# Reading binder mutations against a bacterial isomerase domain

The target is the mannose-6-phosphate isomerase type II C-terminal domain-containing protein from a Gammaproteobacteria bacterium; the sequence shown may be one domain of it.

Target sequence: MLSLSFISLAYHGELILETRVKRPWGYYRVIHTIGKTIKVKELVIEPGKSLSNQRHFKRSEMWYVVKGKCMVNDDILSPLTESYNIPAKTWHRGYNPFNESCHIIEVQHGIECIEEDIEVNNN

Starting binder, a minibinder of 65 residues: DEELDRIPLRPAPQRPLTQEVIDGVIARIKALRGSSVEAKVAALAEFLGEMKRKYGRLVRAQLAQ

The predicted pose of the binder on its target:
């Protein structure tokens, strides 16, 4: 039996297209963009998975955990913590050493928010 | 959206929009504590759509000058 949300979407003559971008650590999806200076994403980091240690030159990020828990560097983030700010040019690694999926709202903001603006530290 | 990408970097208008978006996202997450992730995402998408329309009006007004 279809859920009410699924039935409602089918009733309006549309199917929600899968917008997830899959990665080895989980997935993300872009919720919205405003010009080139703001991009808002949901990130989902699966249990035991990690993003790369990375930094960005043209953007800062704000992270707010809405489900589960994760780490950014040495800081624990959860729905009970406040927003976490990551200034441009700051090395950061988001990872989930816990047993549940972590869902994060990420607000990117700066001169330009593009996925190619990334430097990875493999050390 | 090409029109939104043409806003020149100006100190006052750019900074208030960014802060308004950040504050609005935080406020909505907090207001929807206890709701599903999907409900939060839907509310954020609605809010961000409103911000995109507001920003688009600002761009058009600025280009008309």

Every structure here is modelled, and every call of stronger or weaker is a prediction drawn from that modelled interface, not a measurement.

1. Begin with helix 3 of the binder, where Val37 packs against Val66, Lys67 and His103 of the target. The first mutant carries V37I, which adds one carbon to a side chain that stays greasy. What is the expected affinity change? A large decrease, so the starting design remains the running best. The model no longer settles on a trustworthy placement for the binder, so there are no new contacts to read. Perhaps the space around Val37 is too tight for even a slightly larger side chain.

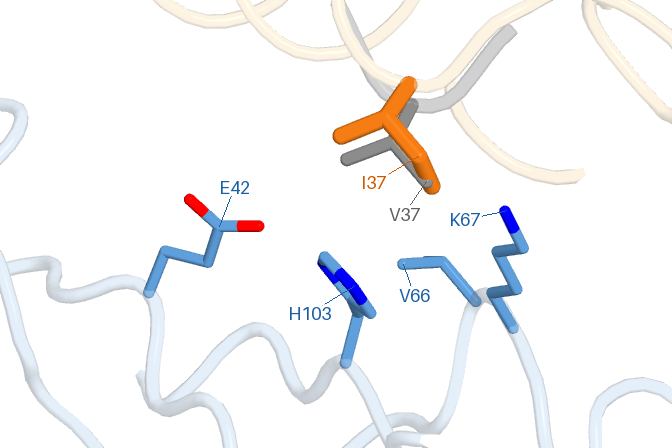
Close-up of V37I, with the old side chain in gray, the new one in orange and target residues Glu42, Val66, Lys67 and His103 in blue. Dashes in these pictures mark polar contacts in a single prediction; a bond that most other predictions lack is treated as absent in the text.

2. Further along helix 3, the binder's Leu44 packs on the target's Ile105, and its Leu48 packs on His32 and Val40. The next mutant changes both: L44W puts in a large aromatic ring, and L48N a polar amide. Verdict on the pair? Detrimental, and heavily so by prediction; the starting design still stands. Again no reliable placement emerges. A polar side chain in place of a greasy one, a bulky ring, or both could be to blame, and this mutant cannot separate them.

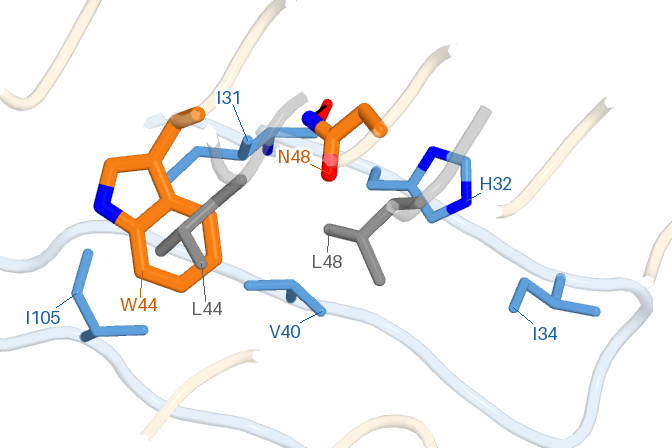
Close-up of L44W and L48N, with target residues Ile31, His32, Ile34, Val40 and Ile105.

3. Between those positions sits Val41, which packs on Arg29 and Ile31 of the target. The mutation V41W swaps this small side chain for the largest one available. Is it deleterious to binding of the target? Yes, by prediction, though less severely than the two mutants before it, and the running best is unchanged. Trp41 actually reaches more of the target: it packs on Ile31, Glu42, Val66 and Ile105 and hydrogen-bonds to Glu42. The binder's Tyr55 also gains Gly35. Meanwhile, the binder's Val37 loses Val66 and His103. The likely lesson is that a bulky ring can win contacts of its own while costing a neighbor its place.

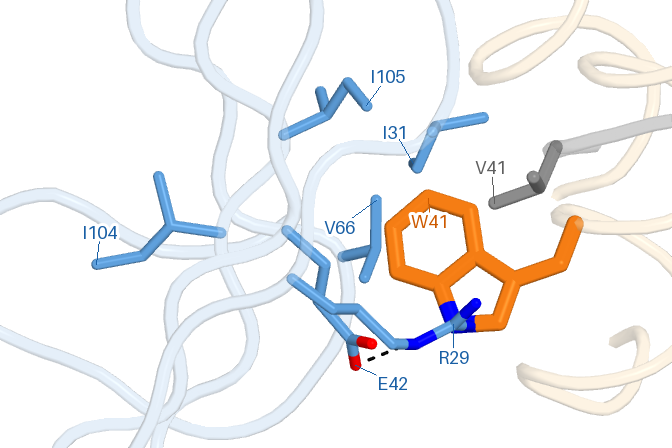
Close-up of V41W, with target residues Arg29, Ile31, Glu42, Val66, Ile104 and Ile105.

4. Now a residue with no steady contact to the target: Ala12, in helix 2 of the binder. The mutation A12S adds a single hydroxyl group. Which better describes this mutant: a stronger binder than the running best, or a weaker one? A much stronger one, by prediction, and A12S is carried forward in the new running best. Ser12 still has no steady contact with the target. The changes appear elsewhere: the binder's Gln14 now hydrogen-bonds to Thr37, and Tyr55 packs on Gly35 as well as Ile34. Less helpfully, the binder's Glu38 comes near the target's Glu42, which has the same charge. The gains fit the prediction, but the contacts do not show how Ser12 brings them about.

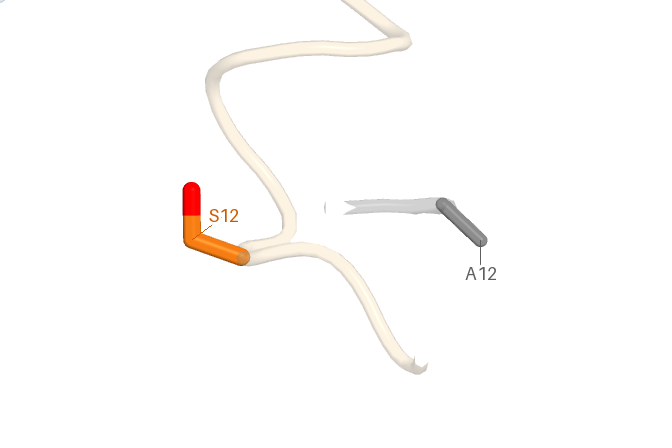
Close-up of A12S, with the old binder laid onto the new pose and no target residue close enough to be drawn.

5. Gln14 of the binder now both packs on and hydrogen-bonds to the target's Thr37, while Lys30 packs on Tyr64 and forms a salt bridge with Glu82. The next mutant combines Q14E, which brings in a negative charge, with K30F, which trades a positive charge for an aromatic ring. For binding to the target, is it an upgrade or a downgrade? A steep downgrade, the model predicts, so the A12S design stays on top. Glu14 still packs on Thr37 but loses the hydrogen bond, and Phe30 only grazes Tyr64. The binder's Arg33 also lets go of Tyr64. Losing the positive charge that faces Glu82 is a plausible part of the cost, though the two mutations are not separated.

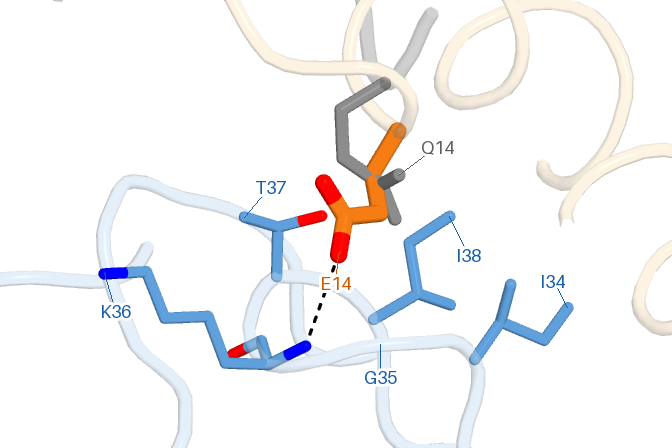
Close-up of Q14E, with target residues Ile34, Gly35, Lys36, Thr37 and Ile38.

6. In helix 3, the binder's Ala45 makes a hydrogen bond to the target's His32 through its backbone, and Met51 has only a faint contact with Ile34. The next mutant joins A45L with M51F, a larger side chain at each site. If you have time, could you check whether this pair gives the target a stronger partner than the running best? No: a far weaker one is predicted, and the A12S design is kept. The model finds no dependable placement. Added bulk on this helix may be hard to fit, but which of the two mutations matters more stays open.

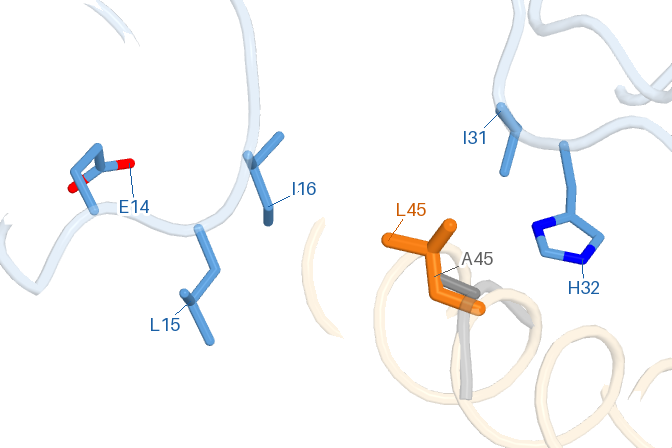
Close-up of A45L, with target residues Glu14, Leu15, Ile16, Ile31 and His32.

7. Tyr55, near the end of the modelled contact surface on helix 3, packs on Ile34 and Gly35 of the target. The mutation Y55L keeps a greasy side chain but removes the aromatic ring and its hydroxyl. What is the expected affinity change? A large decrease, and the running best does not move. Leu55 still packs on Ile34 but no longer on Gly35, and the binder's Gln14 loses its hydrogen bond to Thr37. The smaller side chain probably covers too little of this patch.

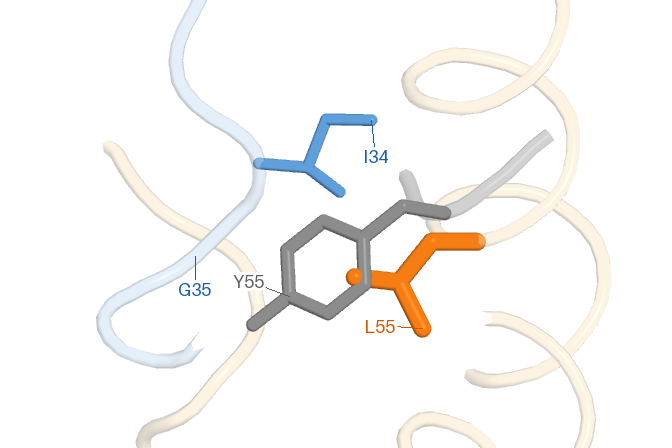
Close-up of Y55L, with target residues Ile34 and Gly35.

8. Two greasy positions change together next. Ile22, in helix 2 of the binder, packs on the target's His109, and Val41, in helix 3, packs on Ile31. The mutant carries I22L, a change of shape at equal size, and V41A, a cut in size. Verdict? Strongly detrimental, by prediction, and the A12S design remains the one to beat. No confident arrangement comes out of the model. Lost greasy surface at position 41 may contribute, but the share owed to I22L cannot be told.

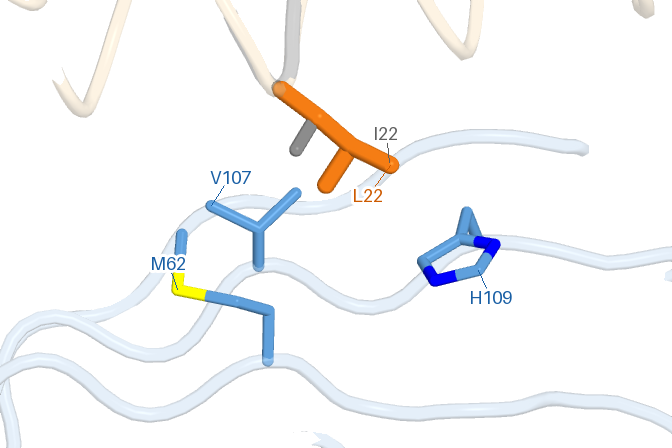
Close-up of I22L, with target residues Met62, Val107 and His109.

9. Ile26 of the binder, in the middle of helix 2, packs on Met62, Tyr64 and Ser83 of the target. The mutation I26L keeps the same atoms in number and the same greasy character, and moves only the branch point. Is it deleterious to binding of the target? Yes, and severely, according to the prediction, so it is not kept. Yet Leu26 packs on the same three residues. What disappears is at the binder's Glu38, which loses a salt bridge with Arg29 along with its uneasy closeness to Glu42. The contacts explain little of so large a drop; side-chain shape may matter here in a way they do not capture.

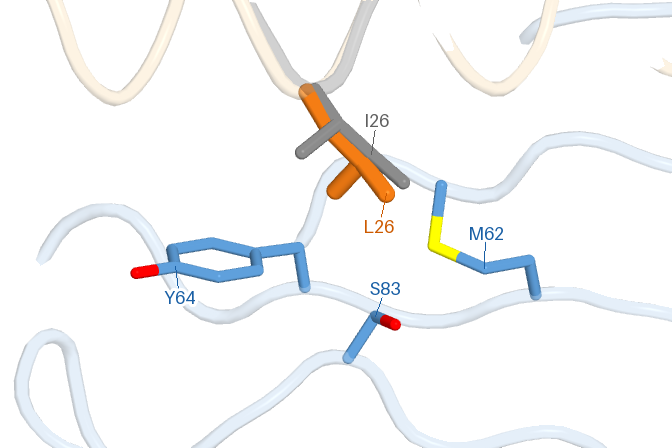
Close-up of I26L, with target residues Met62, Tyr64 and Ser83.

10. Back to Ala45, with its backbone hydrogen bond to the target's His32, now paired with Pro16, a helix 2 residue that has no steady contact with the target. The mutant carries P16A and A45S, both small side chains. Which describes it better: a stronger binder than the running best, or a weaker one? A stronger one, by a plain predicted margin, and both mutations join A12S in the new running best. Oddly, Ser45 makes only slight contact with Ile31 and His32, and the backbone hydrogen bond is no longer seen. Ala16 still touches nothing steadily. The contacts therefore do not account for the gain, and neither mutation can claim it.

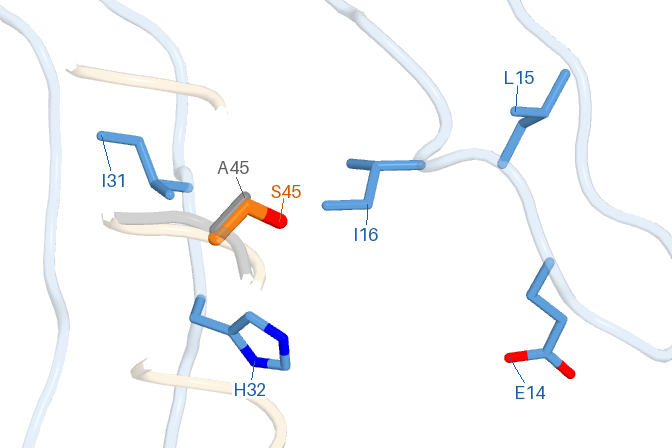
Close-up of A45S, with target residues Glu14, Leu15, Ile16, Ile31 and His32.

11. Gln14 of the binder returns, still packing on and hydrogen-bonding to the target's Thr37, together with Val21, which packs on Ile38. This mutant has Q14M, which gives up the polar amide, and V21A, which trims a greasy side chain. An upgrade or a downgrade for binding? A large downgrade, as modelled, leaving the running best in place. Met14 has no steady contact, Ala21 only brushes Ile38, and the binder's Lys30 no longer packs on Glu82. Both sites lose something that suited them, a polar partner for Thr37 and greasy cover for Ile38, so the blame stays shared.

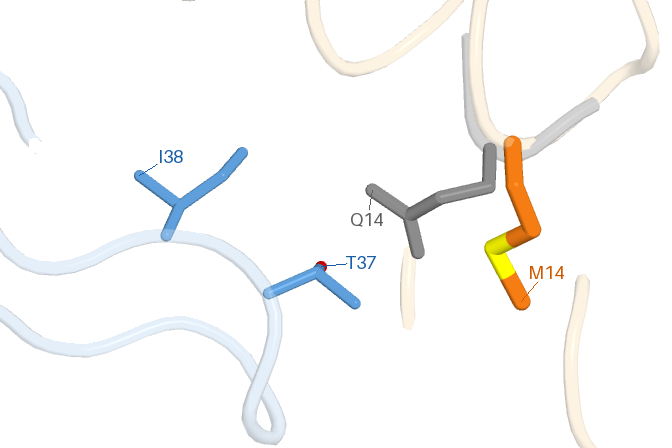
Close-up of Q14M, with target residues Thr37 and Ile38.

12. In the running best, the binder's Lys30 packs on Glu82 and forms a salt bridge with it, and Leu48 packs on His32 and Val40. The next mutant moves a charge, in effect, from one helix to the other: K30L removes it from helix 2, and L48K adds one to helix 3. Could you check whether this gives the target a stronger partner? It does not; the model expects a much weaker one, and the running best holds. Leu30 merely skims Tyr64, Lys48 keeps His32 but not Val40, and the whole binder shifts. Asp5 loses Gly35, and Tyr55 loses both Ile34 and Gly35. Leaving Glu82 without its lysine and setting a charge beside Val40 both look unfavorable, but they are tested only together.

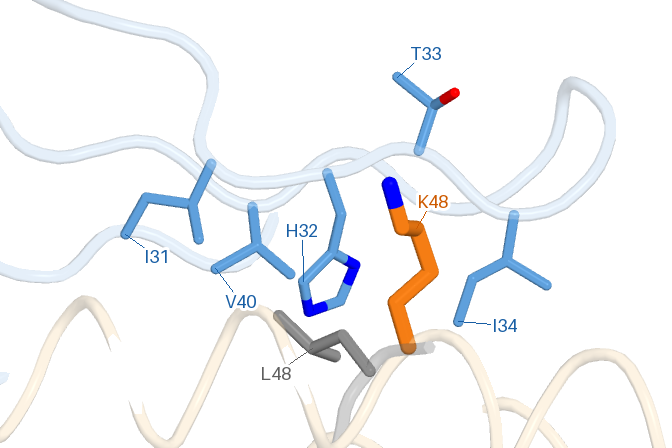
Close-up of L48K, with target residues Ile31, His32, Thr33, Ile34 and Val40.

13. Arg33, in the loop between the binder's helices 2 and 3, forms a salt bridge with the target's Glu82. The mutation R33E reverses its charge. What affinity change is expected? A decrease, clear but not among the largest, so Arg33 stays. Glu33 makes no steady contact with the target. Farther away, the binder's Asp5 loses Gly35, and Gln14 loses Thr37 altogether. Like charges repel, so a glutamate near Glu82 is a poor replacement for an arginine.

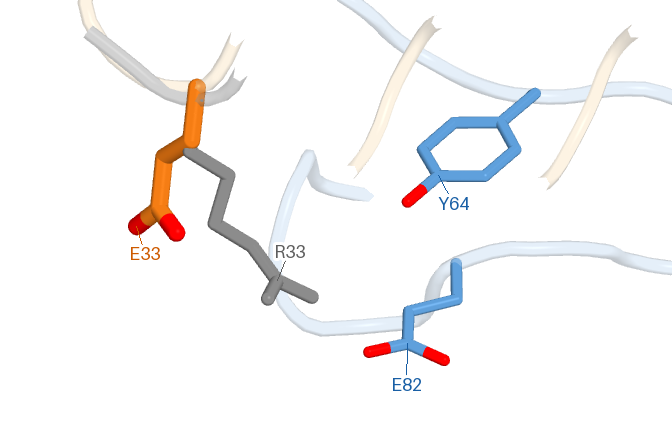
Close-up of R33E, with target residues Tyr64 and Glu82.

14. Helix 3 changes at two places in the next mutant. Lys40 of the binder packs on the target's Val66, and Leu48 packs on His32 and Val40. K40Q removes a charge while staying polar; L48E puts a negative charge where a greasy side chain was. Verdict? Detrimental by a wide predicted margin, with no change to the running best. The model offers no placement worth reading. A charged group facing Val40 is a likely problem, though K40Q may add to it.

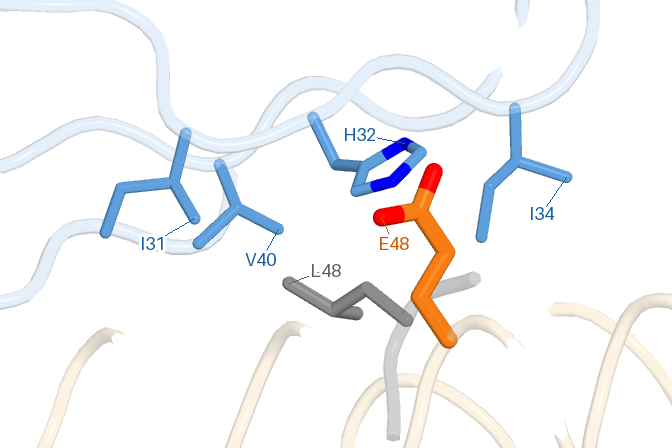
Close-up of L48E, with the variant laid onto the earlier design's pose and target residues Ile31, His32, Ile34 and Val40.

15. Leu17, in helix 2 of the binder, has only a light contact with the target's Ile34 in the running best. The mutation L17F offers a larger, aromatic surface. Is it deleterious to binding of the target? No; it is predicted to be neutral, and the running best is left as it was. Phe17 does pack on both Ile34 and Ile38, so the contacts improve without a matching gain. Why they bring no benefit is not evident from the model.

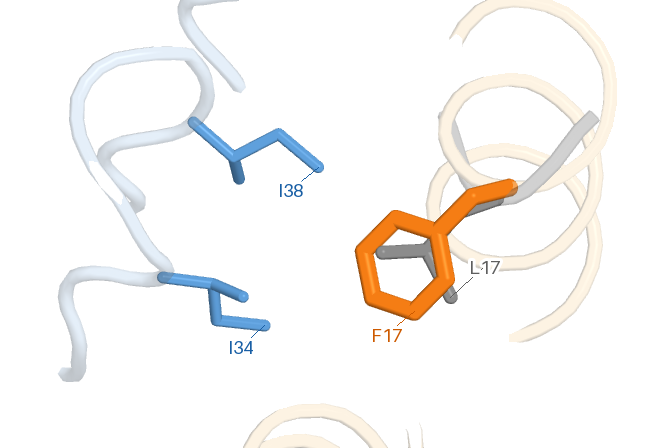
Close-up of L17F, with target residues Ile34 and Ile38.

16. Val25, in helix 2 of the binder, packs on the target's Val107, while Gly49, in helix 3, lightly meets His32. The mutant joins V25A, a smaller greasy side chain, with G49E, a longer and charged one. Is it a stronger binder than the running best, or a weaker one? Weaker, by a plain predicted margin, so neither mutation is adopted. Ala25 hardly reaches Val107, whereas Glu49 gains packing on His32. The binder's Asp5 loses Gly35, and Gln14 loses Thr37. The thinner cover over Val107 fits the result, but G49E is not ruled out as a cause.

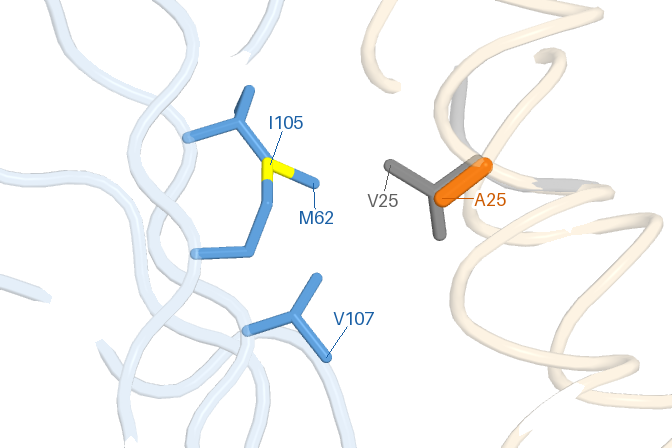
Close-up of V25A, with target residues Met62, Ile105 and Val107.

The overall best is therefore the design carrying A12S, P16A and A45S, predicted to bind far more strongly than the start.

Final binder: DEELDRIPLRPSPQRALTQEVIDGVIARIKALRGSSVEAKVAALSEFLGEMKRKYGRLVRAQLAQ

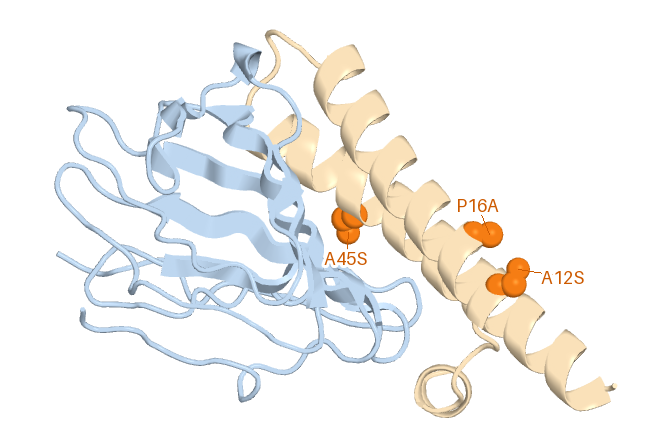
The whole final complex, with the target in pale blue, the binder in pale orange and the side chains that differ from the start as orange spheres.

What does this target want from a binder? The predictions favor two helices that lay greasy side chains over its strands. On helix 2, Val21, Ile22, Val25, Ile26 and Ile29 cover Ile38, His109, Val107, Met62, Tyr64, Val66 and Ile105. On helix 3, Val37, Val41, Leu44 and Leu48 cover Val66, His103, Ile31, Ile105, His32 and Val40. Fit seems to count as much as greasiness: V37I and I26L, each tried alone, are both predicted to be far weaker. Val41 does worse as tryptophan, and also as alanine, though the alanine came with a second mutation.

At the edge, the predictions favor positive charge facing the target's Glu82. Reversing Arg33 alone weakens the design, and both mutants without Lys30 fall sharply, though each carried another change. Gln14 suits Thr37, and its two replacements, glutamate and methionine, also fared badly in company. Tyr55 should keep its ring over Ile34 and Gly35.

What to avoid? Chiefly polar or charged side chains at position 48, where asparagine, lysine and glutamate all appear in much weaker mutants, always with a partner mutation. Bulk at position 45 is doubtful on the same terms, while serine there is compatible with a gain. Position 17 accepts leucine or phenylalanine alike. Finally, residues away from the contact surface deserve attention: A12S helps greatly in the predictions without touching the target, for reasons the contacts leave open.